User: What is the target, and where does the binder sit?

Advisor: It is a thioredoxin-like protein from Bacillales, possibly just one domain. The site spans a helical stretch from V7 to E15, helical residues H65, T69 and F70, loop residues Q84 and E85, and N86 on a strand. All structures and outcomes here are computed, so real binding may differ.

User: The target sequence is MEKLESVAQFARLLEENRRFFLLKHSLTCPISQAAFEEYESFANDYGEIDYYYLAVQEARPLSDHIAETFHVKHESPQAILFNQENVAWHASHWKITAETLAKAVESEI

The starting nanobody is DVQLQASGGGSVQAGGSLRLSCVASQNLSRFYILGWYRQVPGSQRERVALIYADVLLYAGSVEGRFTISRDNAKNSIYLQMNNLKPEDSAVYYCRAKNRNDYWGQGTQVTVSS

Computed backbone of the complex, before any changes:
């Protein structure tokens, strides 16, 4: 999994990758830590897609940019699937599980 | 609906310059990707240059020679192409994307050696 810190990094990622996951992670929130562990476990088991995350406390401009640009209400934790430069799916809080991540990627084949 | 009108193509000798223009029927602030792409017959369309927010991205083959820009007052996107090479010959398409993906009709660029 790779950490994103800036809009410029995200712009390059979006241009270069057809499909990827992004997790908005809160460094100080136990619910976000549980979601991060689910996400990391899923990433280790399913390597056919790339996985990124941002720490909201460290990358607030990027977090805000994503919410504004793609019209996805900001939440943390929040998992987002990008496909072909669009948001294809997102889930927040307790809805971030290996099962929901698996269904998201299968629906976007 | 959104319409994009591309212009400024033509024939030029290697080392020459051209400026492509693309006029949108709507305000450019409605799009998060604005760009120029090119295609030669028998190949897939490739990204030449794009604007994402304030970030500019270029294909490696054109970096340092091409410059993308925008004029919001004229709803226009430009591609300044300097030091043109025969391998730059293609149909050039402008693109504007939000949730929907809009393309211009293309303008031919032909560079002779």
């Amino acid at each position: 999994m790779e950490k994103l810190e800036s809009v410029a990094q995200f712009a390059r990622l979006l241009e270069e990758n057809r499909r990827f996951f992004l997790l908005k992670h809160s460094l100080t929130c136990p619910i976000s830590q549980a979601a991060f562990e689910e996400y990391e476990s899923f990433a280790n088991d399913y390597g056919e897609i790339d996985y990124y995350y941002l720490a909201v406390q460290e990358a607030r401009p990027l977090s805000d940019h994503i919410a504004e640009t793609f019209h996805v209400k900001h939440e943390s934790p929040q998992a987002i699937l990008f496909n072909q430069e669009n948001v294809a799916w997102h889930a927040s809080h307790w809805k971030i599980t290996a099962e929901t991540l698996a269904k998201a990627v299968e629906s976007e084949i | 609906d959104v319409q994009l009108q591309a212009s400024g193509g033509g024939s030029v000798q290697a080392g020459g310059s051209l400026r492509l223009s693309c006029v949108a029927s709507q305000n450019l602030s409605r799009f998060y990707i604005l760009g120029w792409y090119r295609q030669v017959p028998g190949s897939q369309r490739e990204r030449v240059a794009l604007i994402y927010a304030d970030v500019l991205l270029y294909a490696g083959s054109v970096e340092g020679r091409f410059t993308i820009s925008r004029d919001n007052a004229k709803n226009s996107i430009y591609l300044q192409m300097n030091n043109l090479k025969p391998e730059d010959s293609a149909v050039y398409y402008c693109r504007a994307k939000n949730r929907n993906d809009y393309w211009g009709q293309g303008t031919q660029v032909t560079v002779s050696s």

Numbering runs sequentially along each chain. Changes are always in the binder, and the residues they touch belong to the target.

Take Y52E+R99E. In CDR2, Y52 lies against V7, F10, A11 and L14 and hydrogen-bonds to H65; in CDR3, R99 grazes N86. Which binds more strongly, candidate or parent?

Advisor: The parent, by a wide predicted margin. The candidate finds no reliable pose, perhaps because glutamate brings charge into a largely nonpolar patch.

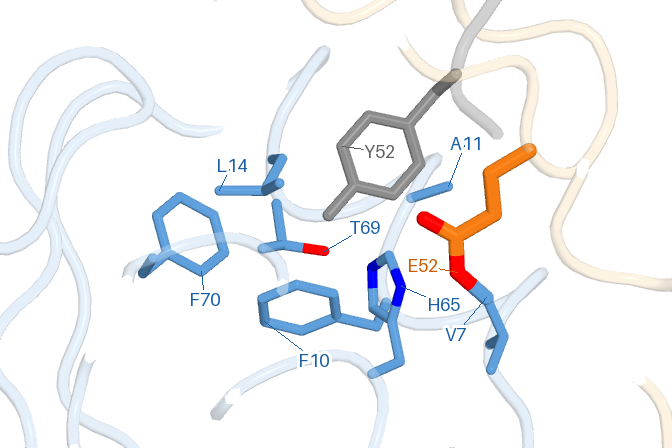
Y52E near target F10, L14 and H65, with old side chains gray, new ones orange and target residues blue. Here and below, any dashes link polar atoms that lie close in one sampled model; some don't hold up in repeat predictions, and the text doesn't count them.

User: Next is A53G+L56T+K97R. A53 brushes H65, L56 has no lasting contact, and K97 rests on E85 and hydrogen-bonds to N86. Up, down or flat?

Advisor: Predicted binding is far down, with no dependable placement. Arginine keeps the charge, but its broader tip may not fit.

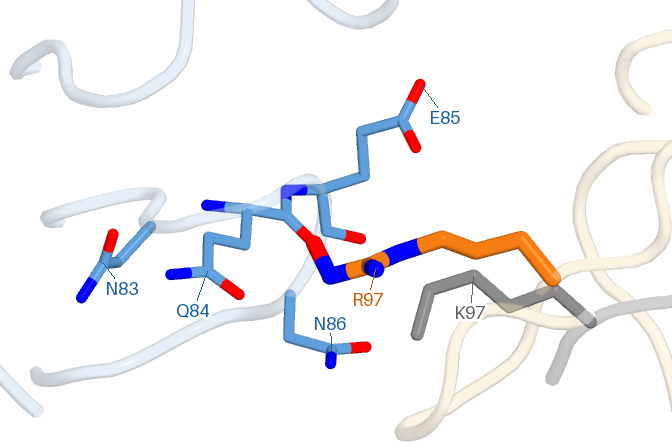
K97R beside target Q84, E85 and N86.

User: Does N98D+R99P affect binding? Both CDR3 residues only skim N86.

Advisor: It seems to: predicted binding improves, and this becomes the parent. D98 still skims N86, while P99's backbone hydrogen-bonds to it. Proline may steady the loop, though aspartate could contribute too.

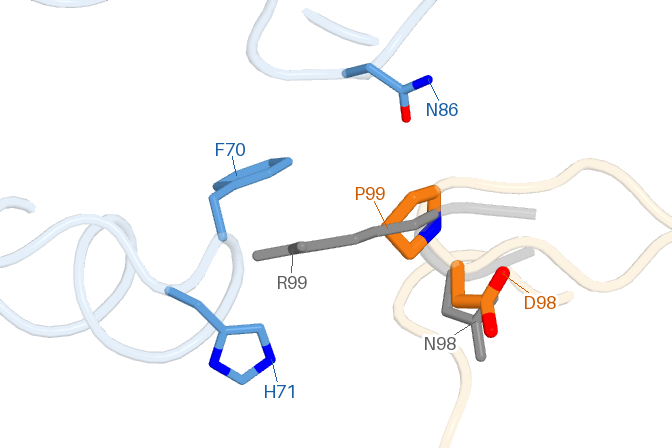
N98D+R99P near target F70, H71 and N86.

User: How does S29T+K97R rank? S29 in CDR1 makes no steady contact; K97 engages E85 and N86.

Advisor: Far below the parent in predicted binding, without a settled pose. Since S29 lies off the interface, K97R is the likelier cause.

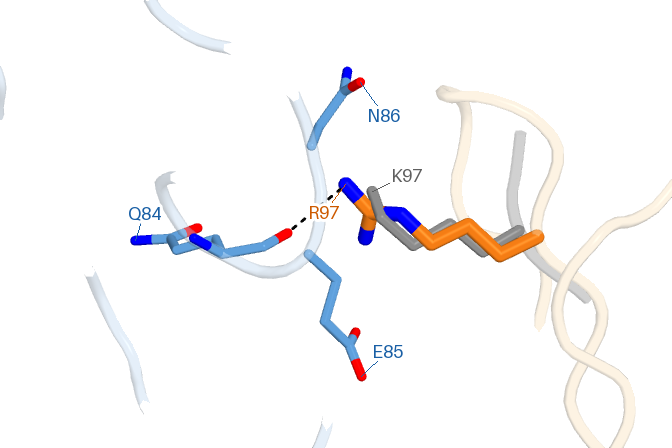
K97R with target Q84, E85 and N86.

User: Which way does Y32F+Y52S move binding? Y32 in CDR1 leans on T69 and F70 and hydrogen-bonds to N86 and E85's backbone. Y52 covers the patch around L14.

Advisor: Sharply down in the prediction, and no clear pose emerges. Phenylalanine lacks the hydrogen-bonding hydroxyl and serine lacks the ring; either loss could matter.

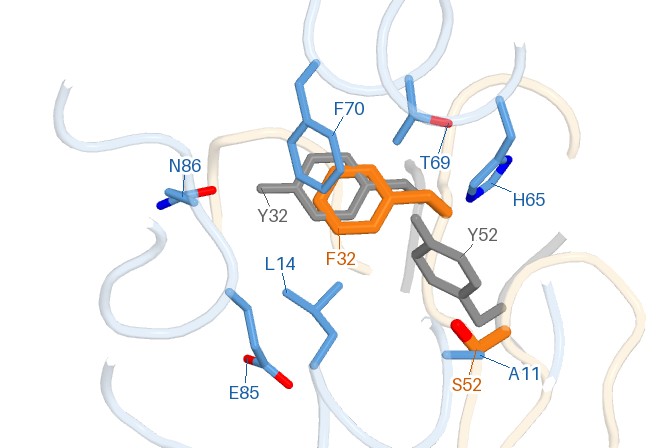
Y32F+Y52S among target L14, H65, F70 and N86.

User: Does I33Y+P99L make a difference? I33 rests against E85, and P99's backbone bonds to N86.

Advisor: Yes, modelled binding weakens greatly and the pose becomes uncertain. Tyrosine may crowd E85, or leucine may loosen CDR3.

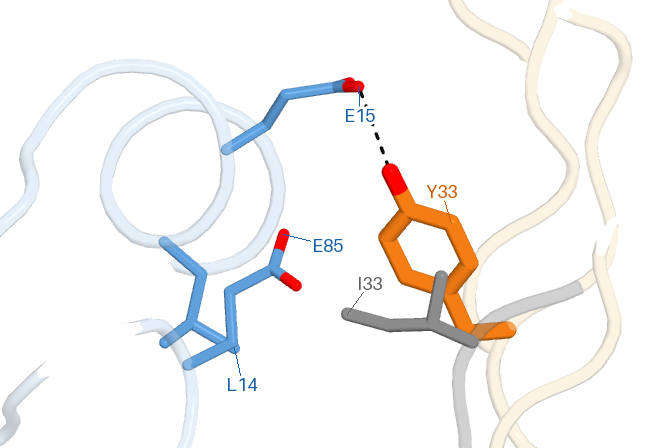
I33Y near target L14, E15 and E85.

User: Rank Y32A+L50Y+V55M against the parent. Y32 links T69 and F70 with E85 and N86. In CDR2, L50 touches E15, and V55 touches V7, A8 and A11.

Advisor: The parent is predicted to be much stronger, and the candidate has no convincing pose. Alanine removes both ring and hydroxyl at 32, which could mask whatever the other changes do.

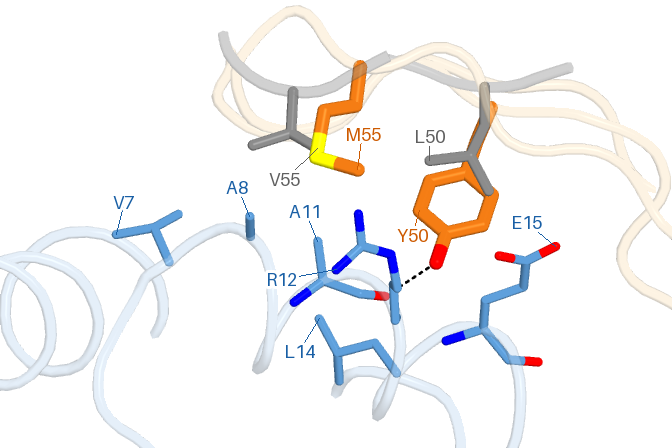
L50Y+V55M along target V7, A8, A11 and E15.

User: Up, down or flat for Y32L+I33R+L57F? Y32 and I33 both meet E85, while L57 in CDR2 lies along A11, R12 and E15.

Advisor: Steeply down, as computed, with no trustworthy pose. Arginine might pair with E85 in principle, but leucine cannot replace Y32's hydrogen bonds.

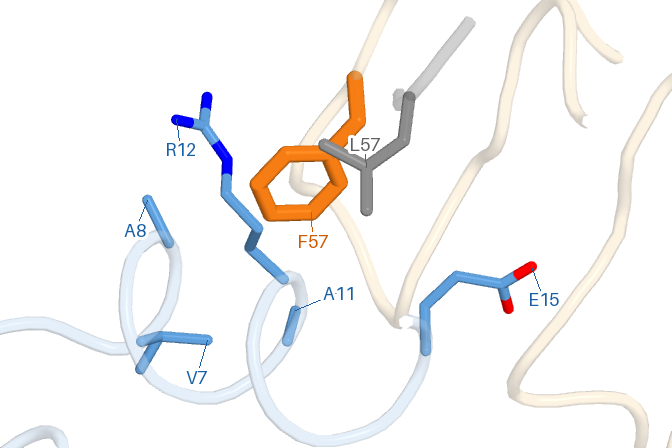
L57F beside target A11, R12 and E15.

User: Is binding affected by Y52K+L57F+P99G? Y52 and L57 sit on the helix carrying A11, and P99 bonds to N86.

Advisor: Predicted binding falls a long way, leaving the placement unresolved. Lysine probably suits the nonpolar patch poorly, although the other changes may share responsibility.

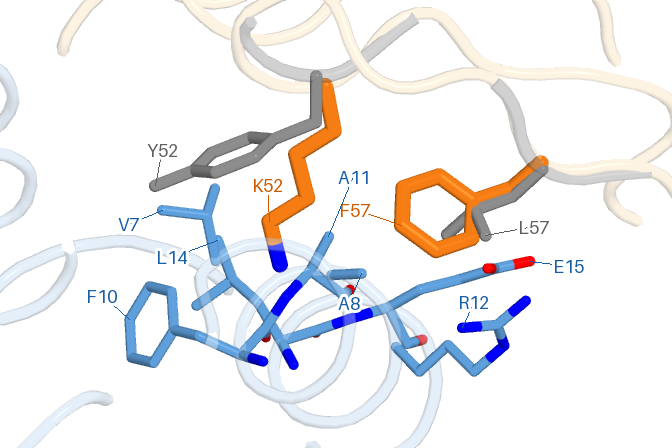
Y52K+L57F, overlaid on the parent's pose, near target F10, A11, L14 and E15.

User: Which is stronger, Y32W+A53R or the parent? Y32 contacts T69, F70, E85 and N86; A53 just reaches H65.

Advisor: The prediction heavily favors the parent and cannot place the candidate confidently. Both replacements add bulk, and tryptophan cannot reproduce tyrosine's hydrogen-bond geometry.

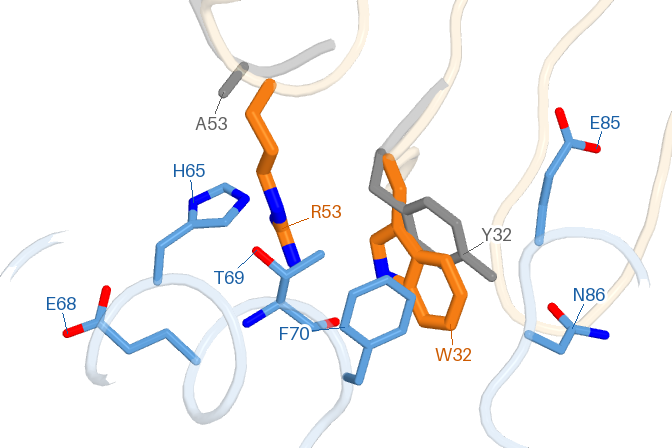
Y32W+A53R, overlaid on the parent's pose, near target H65, T69, F70 and N86.

User: What direction does Y52V+K97R take? Y52 spans V7 through L14 and H65; K97 meets E85 and N86.

Advisor: Far down in expected binding, with no firm pose. Valine is nonpolar but probably too short to reach H65, and K97R clouds the comparison.

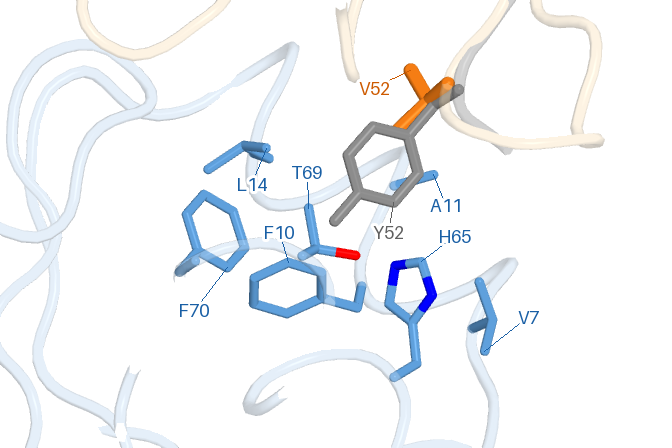
Y52V, overlaid on the parent's pose, facing target F10, L14 and H65.

User: Does I33L+K97R matter? Both original residues press against E85.

Advisor: It appears to: modelled binding is much weaker and no pose holds. Both swaps are conservative, which suggests that shape matters around E85.

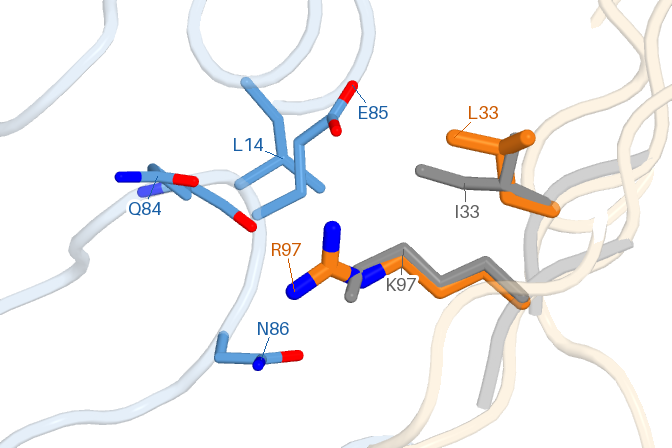
I33L+K97R, overlaid on the parent's pose, around target E85 and N86.

User: Compare Y32L+L57F with the parent. Y32 sits by F70 and bonds to E85 and N86; L57 touches A11, R12 and E15.

Advisor: The parent comes out far stronger in the prediction. The candidate lacks a reliable pose even with I33 intact, so the earlier I33R is not needed to explain such a loss.

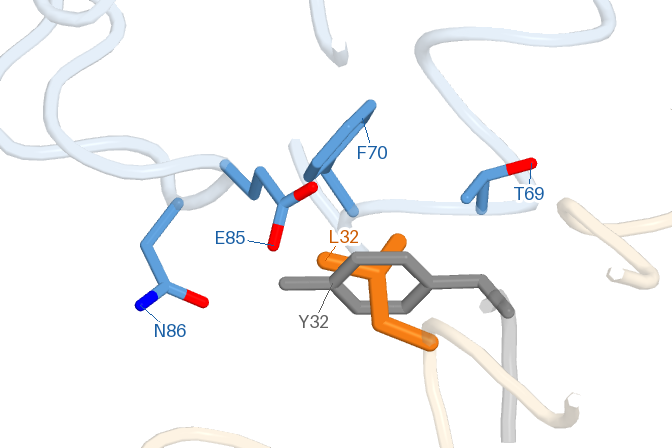
Y32L near target T69, F70, E85 and N86.

User: Up, down or flat with L50Y+L57M? L50 touches only E15, and L57 touches A11, R12 and E15.

Advisor: Up, by prediction, making this the parent. Y50 keeps E15 and reaches across to pack against and hydrogen-bond with E85, while M57 retains leucine's contacts. Binder Y52 gains F70 and binder V55 loses V7. Tyrosine's bridge plausibly helps, suggesting that the earlier L50Y candidate suffered from its companion changes.

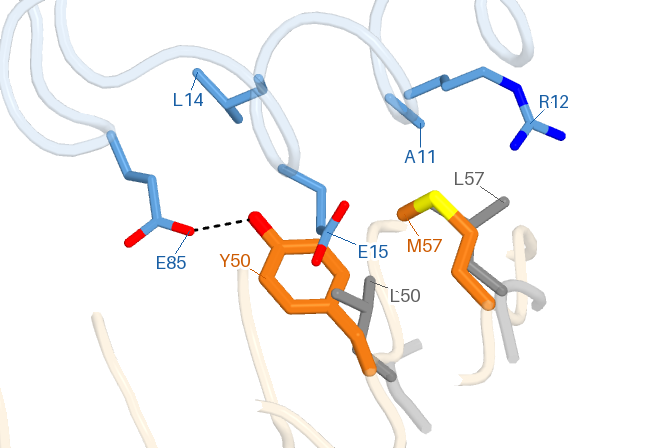
L50Y+L57M beside target A11, R12, E15 and E85.

User: Does Y50I+P99G alter binding? Y50 bridges E15 and E85, and P99 bonds to N86.

Advisor: It seems to: predicted binding weakens, so the parent stays. I50 touches only E15, while G99 keeps the backbone bond. Binder Y52 also loses F70, and binder K97 loses its bond to N86. The missing bridge is a likely cause, though glycine's flexibility may contribute.

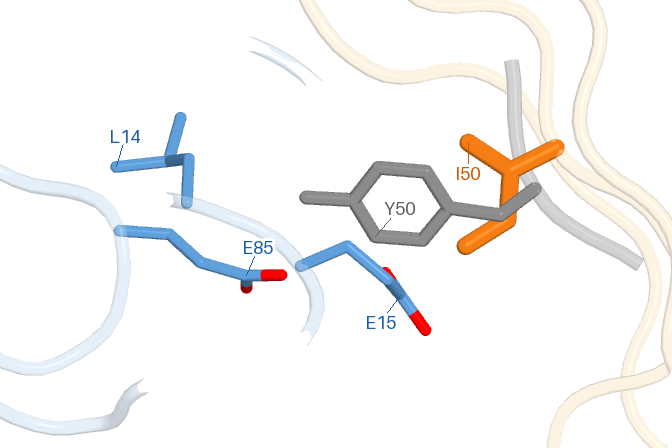
Y50I near target L14, E15 and E85.

User: Rank Y52H+V55S+M57L against the parent. Y52 contacts F10, A11, L14, H65 and F70; V55 contacts A8 and A11; M57 contacts A11, R12 and E15.

Advisor: The candidate is predicted to be stronger and becomes the parent. H52 gives up F70 but keeps the rest, including the hydrogen bond to H65, probably because it is also a polar ring. S55 only grazes V7, A8 and A11, and L57 touches R12 and E15. These reduced contacts do not explain the gain.

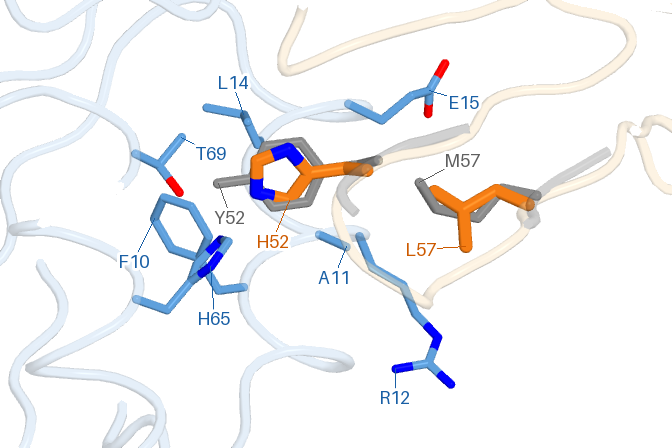
Y52H+M57L against target F10, L14, E15 and H65.

User: Which way does Y50G+K97R go? Y50 touches E15 and bonds to E85; K97 touches E85 and bonds to N86.

Advisor: Far down in the prediction, with no secure pose. Glycine removes the bridging side chain, and arginine may further disturb the fit at E85.

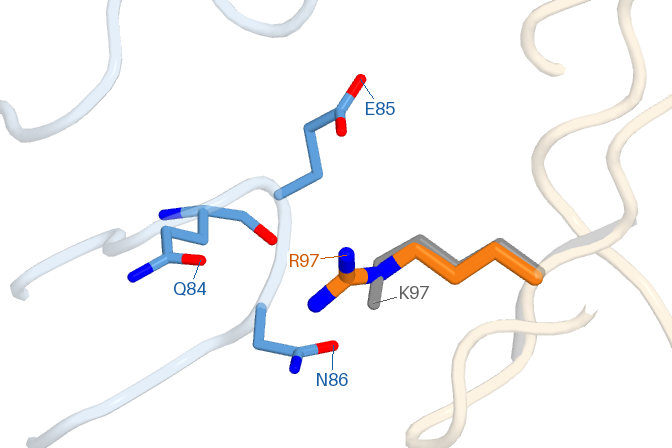
K97R, overlaid on the parent's pose, by target Q84, E85 and N86.

User: Does I33M+D98Y affect binding? I33 sits against E85, and D98 lightly touches N86.

Advisor: Yes, expected binding drops heavily and the placement is uncertain. Either longer side chain might crowd that loop, but the cause is unclear.

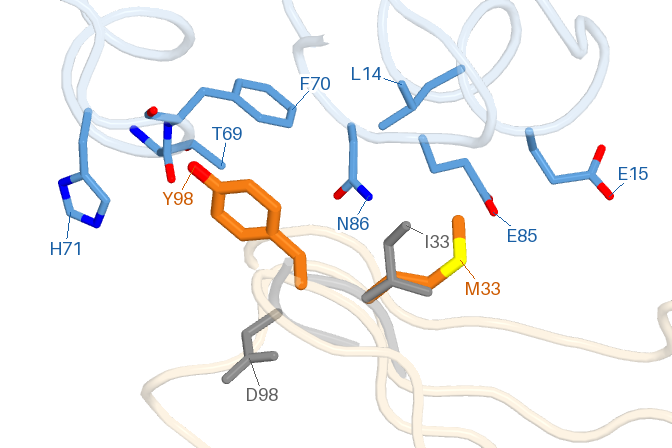
I33M+D98Y, overlaid on the parent's pose, near target F70, E85 and N86.

User: Which design is best overall?

Advisor: The one carrying L50Y+Y52H+V55S+N98D+R99P, with position 57 back at leucine. It has a confidently modelled interface and is predicted to bind far better than the start.

Its sequence is DVQLQASGGGSVQAGGSLRLSCVASQNLSRFYILGWYRQVPGSQRERVAYIHADSLLYAGSVEGRFTISRDNAKNSIYLQMNNLKPEDSAVYYCRAKDPNDYWGQGTQVTVSS

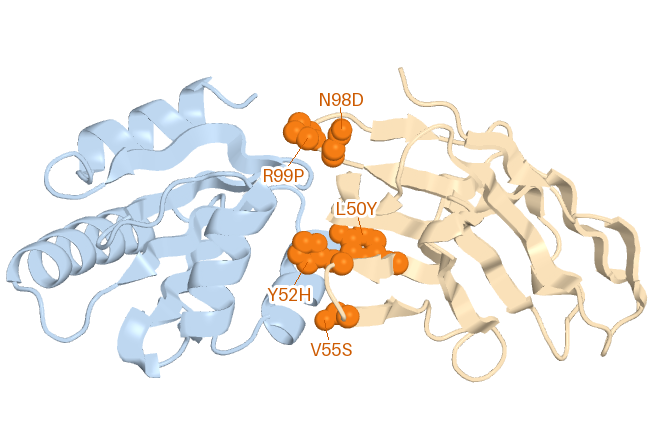
The final complex, with the target pale blue, the binder pale orange and side chains that differ from the start as orange spheres.

User: What does this target want from a binder?

Advisor: The predictions favor surrounding target E85 and N86 with well-fitted partners. Binder Y32 hydrogen-bonds to both while its ring rests on T69 and F70. Binder I33 packs against E85, R95 forms a salt bridge with it, and K97 lies along it and bonds to N86. Binder P99, which arrives together with D98, adds a backbone bond to N86.

On the helical side, they favor tyrosine at binder position 50 to span target E15 and E85, with framework R47 pairing with E15. Position 52 suits a hydrogen-bonding ring, histidine or tyrosine, covering target F10, A11 and L14 and reaching H65. Leucine or methionine fits at 57, and serine is tolerated at 55.

They disfavor replacing binder Y32 or I33, even conservatively, as well as K97R, L57F, and small or charged residues at 52. Every candidate changes several positions, so these preferences are inferred from combinations.